Changing a nanobody against a helix-turn-helix domain

The target is a helix-turn-helix domain from Pasteurellaceae: MRISDRLKQILGVKGMSIKEFSELTGISYRSAMNYLNERRYPNVEGLVKIHKALGIGITWLLTGKGVMFQSTM

The starting nanobody, numbered sequentially along its chain, is: EVQLVESGGGLVQPGGSLRLSCAASGSISSFLFMAWYRQAPGKGRELVAGIFRNGFAIYADSVKGRFTISRDNAKNTLYLQMNSLRPEDTAVYYCAFSNSPSNIETSADYWGQGTLVTVSS

A model of the two together, with the target as the first chain:
């Protein structure tokens, strides 16, 4: 699976729209669309936003290995 | 529990099309992920296409642009439209439903018995 597929998995599991994802993470709607449509990979700033907002394991998002959800306290 | 019954497999020439159906014995709208997997002779089972409860779909790279997953919640049926079929698409195709948020590439909670698709001249 690609990073974009794992992002779709996150949104699917959480029941989120792209708009809700953009609002919660602070990633612009256009960037979120580009990530989900495989036009661009998330940069470091985008990965941090996803991790902080949703508790997503960065290693899992990038590789598929490790845990999908991590505690972010 | 849910029971899954696949249909629509068969023999088709390269470049042909088939539409697989998966009839569920209960509501499909309650599952997180509904998908088609396939297993070719001598190979492991792989995820082909899946659809999440919110409507997002994912596809294996080898089928992107050729296969389309869809569902009809009113009929409790999952579909796979397979176009531009190639000999390497020959496999047993399994319908599977999952409520697990992870491991969707390799596992699911409920499995059908499979339907054979053969792509050959």
């Amino acid at each position: 699976m690609r990073i974009s597929d794992r992002l779709k998995q996150i949104l699917g599991v959480k029941g989120m729209s792209i708009k809700e994802f953009s609002e919660l993470t602070g990633i612009s709607y256009r960037s979120a669309m580009n990530y989900l449509n495989e036009r661009r990979y998330p940069n470091v700033e985008g990965l941090v936003k996803i991790h902080k907002a949703l508790g997503i394991g960065i290693t899992w998002l990038l590789t598929g290995k490790g845990v999908m959800f991590q505690s972010t306290m | 529990e849910v029971q899954l019954v696949e249909s629509g497999g068969g023999l088709v020439q390269p470049g042909g099309s088939l539409r697989l159906s998966c009839a569920a014995s209960g509501s499909i709208s309650s599952f997180l992920f509904m998908a088609w997997y396939r297993q070719a002779p001598g190979k492991g089972r792989e995820l082909v296409a899946g659809i999440f409860r919110n409507g997002f779909a994912i596809y294996a790279d080898s089928v992107k642009g050729r296969f389309t997953i869809s569902r009809d919640n009113a009929k409790n049926t999952l579909y796979l439209q397979m176009n531009s079929l190639r000999p390497e698409d020959t496999a047993v195709y399994y319908c599977a439903f999952s409520n697990s948020p992870s491991n969707i590439e390799t596992s699911a909670d409920y499995w059908g018995q499979g339907t054979l698709v053969t792509v050959s001249s």

Every structure and effect described here comes from computational prediction, not from measurement.

Assuming the binder acquires A57->T, the complex is predicted to be about as stable as with the starting design, which remains the reference (the best design so far). This CDR2 residue hydrogen-bonds to target K8 through its backbone both before and after, which may explain why the side chain matters little.

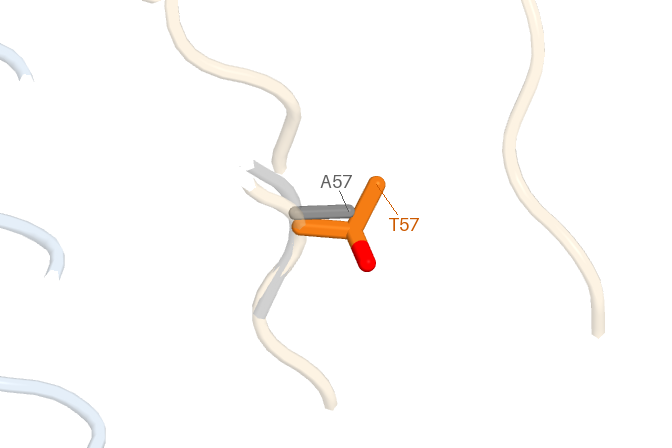
A57->T, with the old side chain in gray and the new in orange; target residues, blue in these close-ups, are too distant to be drawn here. In every panel, a dashed line is a polar contact in that particular model; the description keeps to bonds found in a majority of the models.

Our model suggests that N54->D greatly hinders recognition of the target. In CDR2, N54 hydrogen-bonds to the backbone of target L11 and M16, whereas the mutant cannot be placed reliably. Aspartate has a similar shape but lacks the amide hydrogens, so it probably cannot satisfy backbone carbonyls as asparagine can. The reference keeps N54.

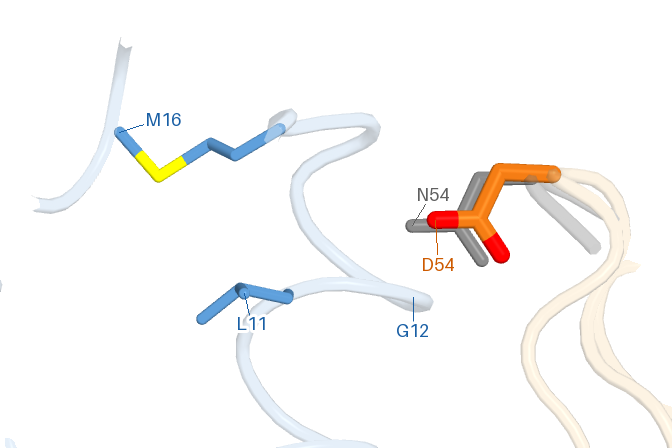
N54->D, laid onto the reference pose, near target L11, G12 and M16.

Here N54->M lowers predicted binding and is dropped. Methionine offers no polar group to replace the bonds to target L11 and M16, and the binding position again becomes uncertain. Hydrophobic bulk seems a poor substitute for this amide.

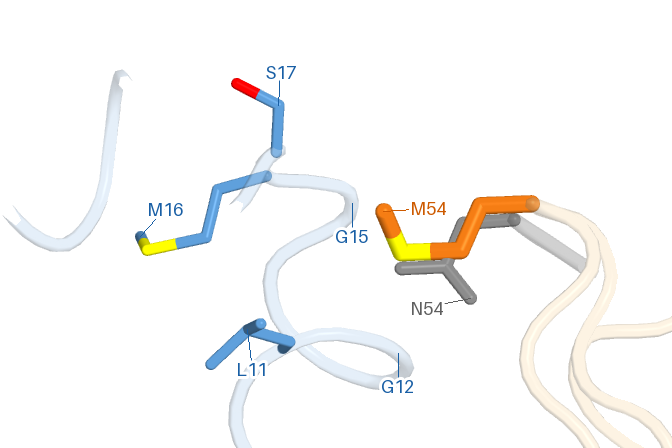
N54->M near target L11, G12, G15, M16 and S17.

The mutant carrying L32->V is predicted to outperform the reference and takes its place. In CDR1, leucine only grazes target V13, while valine packs against it. The shorter, branched side chain may settle more easily against this hydrophobic spot on the helix.

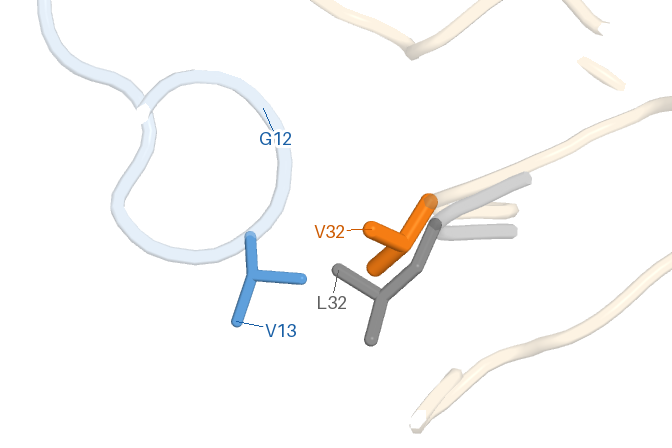
L32->V beside target G12 and V13.

Once F52->L + A57->V is made, the modelled interaction is undermined, so neither change is kept. In CDR2, leucine covers the same target residues as F52, namely K8, Q9 and G12. However, position 57 loses its backbone hydrogen bond to K8, and binder I58 stops packing there too. A looser hold on K8 could be the cost, though the two changes cannot be judged separately.

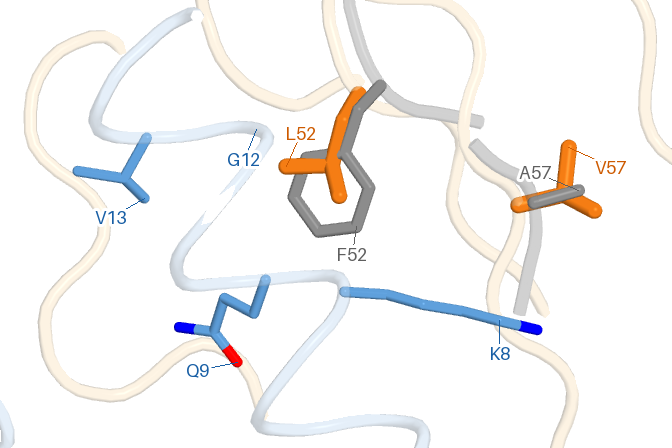
F52->L + A57->V with target K8, Q9, G12 and V13.

With F56->I, the complex is expected to be more stable, and this mutant becomes the reference. In CDR2, isoleucine keeps the packing on target K8 and L11 but gives up I18. Binder F52 also loses contact with K8, as does the A57 backbone hydrogen bond. These losses do not explain the gain, although a compact hydrophobic group may fit the helix better than a ring.

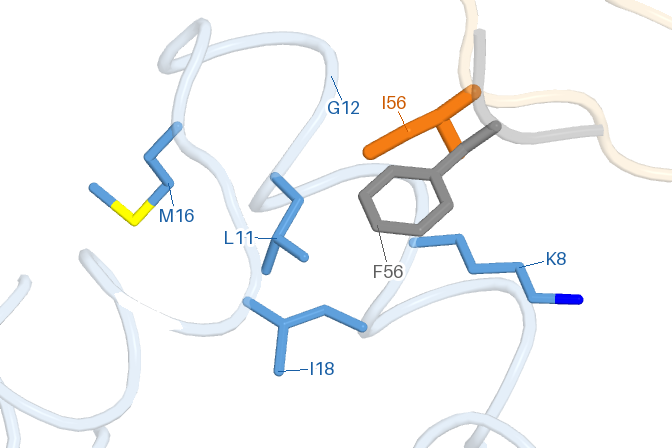
F56->I among target K8, L11, G12, M16 and I18.

The model suggests that N54->K severely hinders recognition, and it is discarded. In this reference, N54 bonds to the backbone of target L11 and packs on G15. Lysine still touches G15 but moves its hydrogen bond to that residue's backbone. Taken with aspartate and methionine, this implies that the site needs a short, neutral donor able to reach L11.

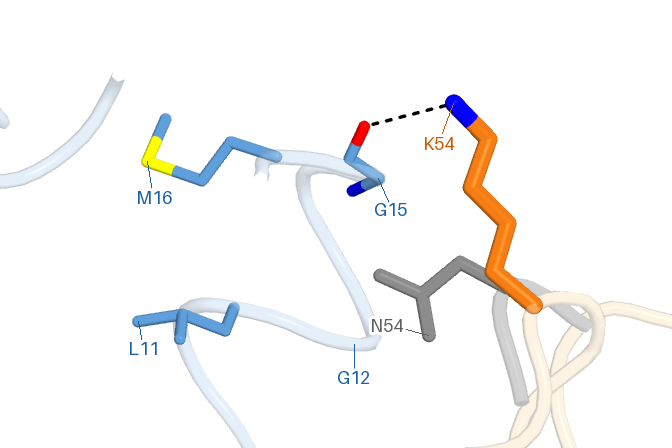
N54->K near target L11, G12, G15 and M16.

Here I58->V lowers computed binding, so I58 stays in CDR2. Valine retains the packing on target K8 and adds M1, while binder F52 gains contact with V13. The contacts do not account for the decline, a reminder that touching more residues need not mean fitting better.

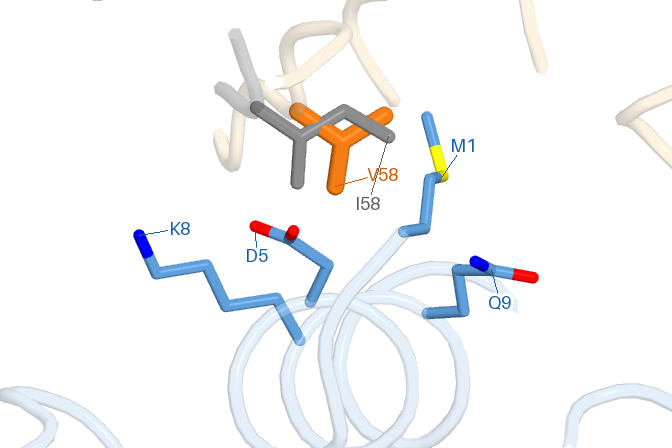
I58->V with target M1, D5, K8 and Q9.

The binder carrying P101->S falls far below the reference in predicted binding and is set aside. In CDR3, serine preserves the backbone hydrogen bond to target Q9 and adds packing on V13. Nothing in those contacts explains so large a loss, though an altered loop shape might.

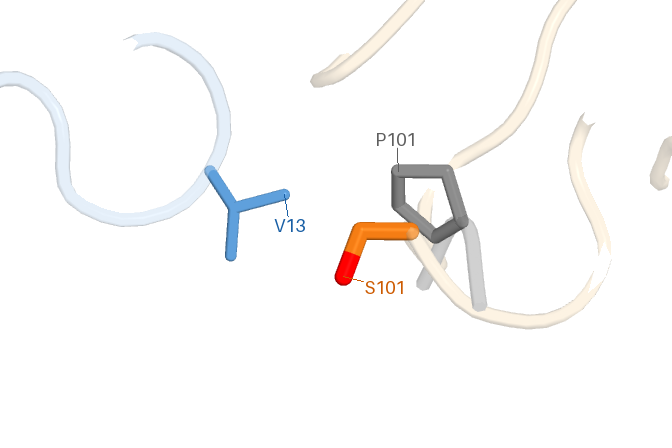
P101->S beside target V13.

Once F52->N is made, the predicted interaction is badly undermined, and the reference keeps F52. The ring lies against target Q9 and G12, but with asparagine no dependable binding arrangement emerges. Glycine leaves a flat patch on a helix, which a broad hydrophobic side chain probably covers better than a small polar one.

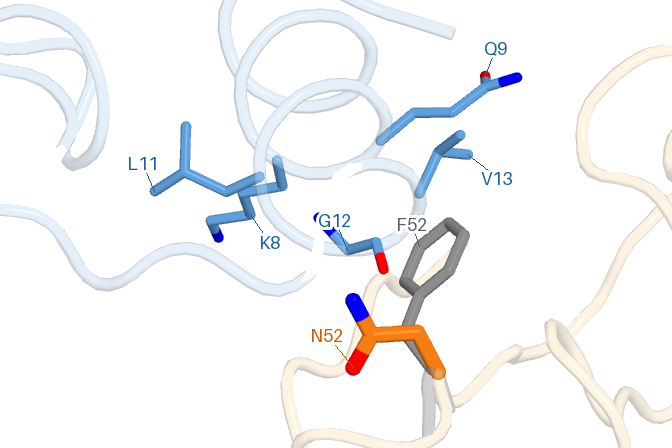
F52->N, laid onto the reference pose, with target K8, Q9, L11, G12 and V13.

Assuming the binder acquires A57->Y + S102->R, the complex is predicted to be less stable, and the pair is not adopted. Tyrosine, like alanine, only skims target K8. In CDR3, S102 brushes target Q9 and W60, while arginine brushes M68. Binder I58 gains packing on M1 and Q9, but neither larger side chain finds a substantial partner. Which change causes the loss is unclear.

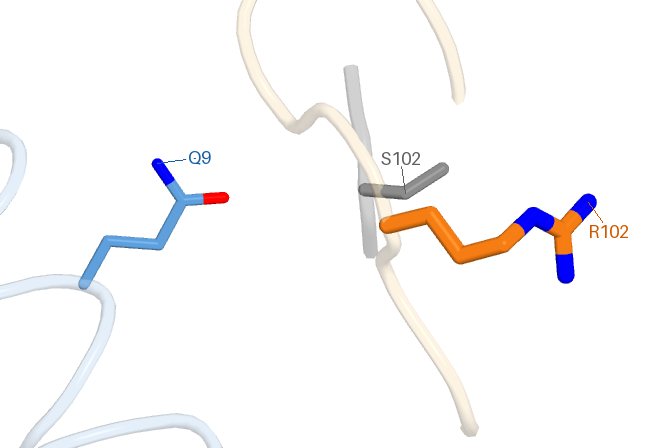
The S102->R change in this mutant, near target Q9.

Our model suggests that A57->T + P101->G enhances recognition, and both changes enter the reference. Position 57 remains at the edge of target K8, and glycine keeps the backbone hydrogen bond to Q9, so the contacts offer no explanation. Glycine may let CDR3 adopt a shape closed to proline and serine. A57->T alone is about neutral in the starting design, which hints at glycine's role without isolating it here.

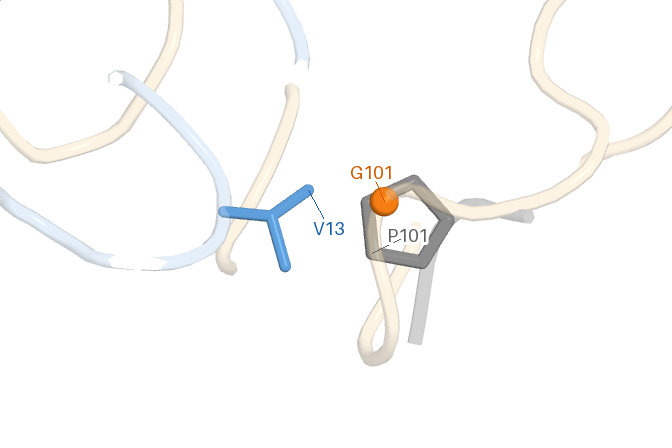
The P101->G change in this mutant, near target V13.

Here I58->K sharply lowers predicted binding and is rejected. Isoleucine packs on target K8, whereas the lysine mutant has no trustworthy placement. A positive charge beside K8 may be repelled, and the branched hydrophobic surface is lost as well.

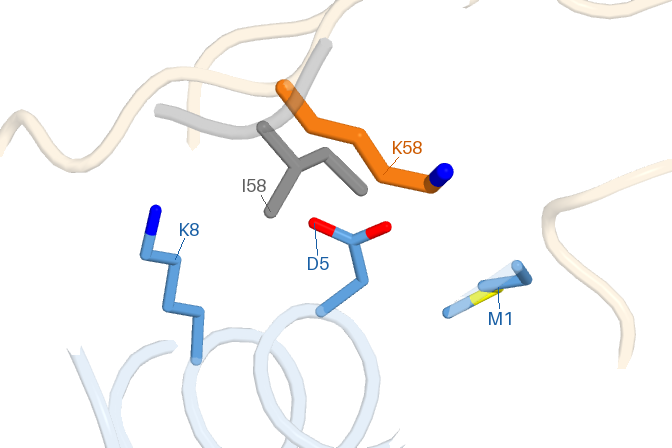
I58->K near target M1, D5 and K8.

The mutant carrying V32->F + F52->T is predicted to underperform the reference by a wide margin and goes no further. In the reference, V32 lightly touches target G12 and V13, and F52 packs on Q9 and G12. The mutant's position on the target is unresolved. A ring at 32 apparently cannot make up for the one removed at 52, though either change could do the damage.

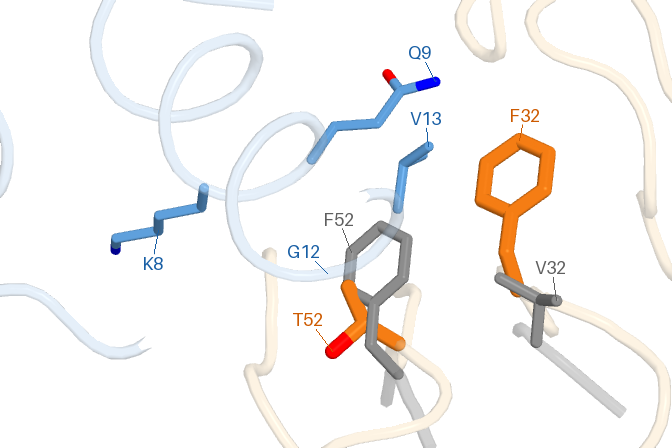
V32->F + F52->T with target K8, Q9, G12 and V13.

Once G101->L is made, the modelled interaction is greatly weakened, so glycine stays. Leucine packs on target V13, but the backbone hydrogen bond to Q9 disappears, and binder I104 in CDR3 loses its packing on M1. The added bulk probably displaces the loop. As with serine, reaching V13 from this position accompanies a large loss.

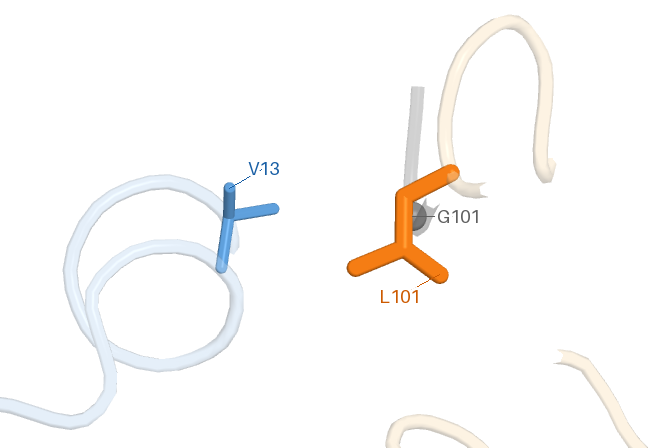
G101->L beside target V13.

With S100->D + S102->R, the complex is expected to be more stable, and this pair joins the reference. In CDR3, position 100 stays at the fringe of target V13. Position 102 goes from grazing Q9 and M68 to packing on F69, and binder I58 gains contact with D5. Arginine's long, flat-ended side chain can lie well against an aromatic ring. Yet S102->R also appears in the weaker mutant with A57->Y, where it misses F69, so any benefit may depend on its neighbors, and the credit belongs to the pair.

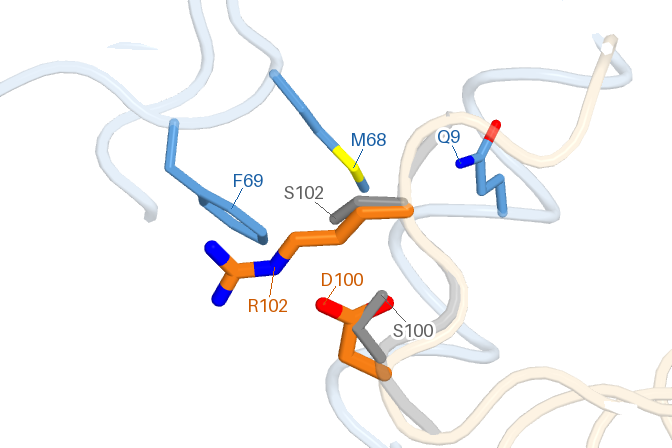
S100->D + S102->R with target Q9, M68 and F69.

The model suggests that I58->V + D100->A hinders recognition, and the reference stands. Valine packs on target D5 and K8 as isoleucine does, and alanine remains marginal at V13. Framework residue K64 of the binder even gains a salt bridge with D5, so the contacts leave the loss unexplained. Since I58->V is also unfavorable alone, this mutant does not establish that D100 is needed.

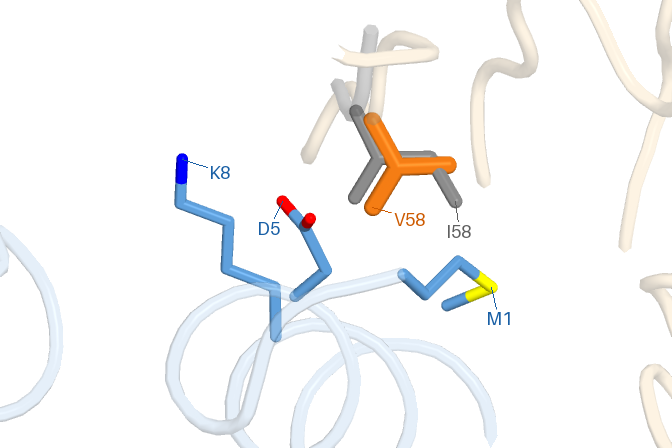
The I58->V change in this mutant, with target M1, D5 and K8.

The best design overall carries L32->V + F56->I + A57->T + S100->D + P101->G + S102->R. It is predicted to bind far better than the starting nanobody, with a confidently modelled interface.

Its sequence is: EVQLVESGGGLVQPGGSLRLSCAASGSISSFVFMAWYRQAPGKGRELVAGIFRNGITIYADSVKGRFTISRDNAKNTLYLQMNSLRPEDTAVYYCAFSNDGRNIETSADYWGQGTLVTVSS

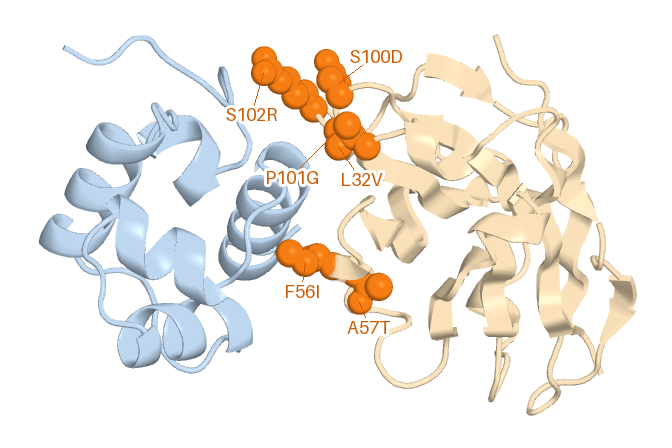
The whole final complex, with the target in pale blue, the binder in pale orange and the side chains that differ from the start as orange spheres.

For this target, the predictions favor hydrophobic cover of the helix running from D5 to V13, supported by backbone hydrogen bonds. In the binder's CDR2, that means an aromatic F52 over target Q9 and G12, a compact I56 on K8 and L11, and I58 on D5 and K8. They also favor the short, neutral amide of N54 bonding to the target's L11 backbone, and valine over leucine at CDR1 position 32.

In CDR3, they favor G101, whose backbone bonds to target Q9, together with T57 in CDR2, and R102 against target F69, together with D100. Binder I104 packs on target M1 and Q9, E105 bonds to the M1 backbone, and framework D61 forms a salt bridge with R2, although these positions remain untested.

The predictions argue against small polar residues at binder position 52, charged or hydrophobic replacements at 54, valine or lysine at 58, and serine or leucine at 101. Throughout, they favor a side chain that suits its site over one that simply touches more of the target.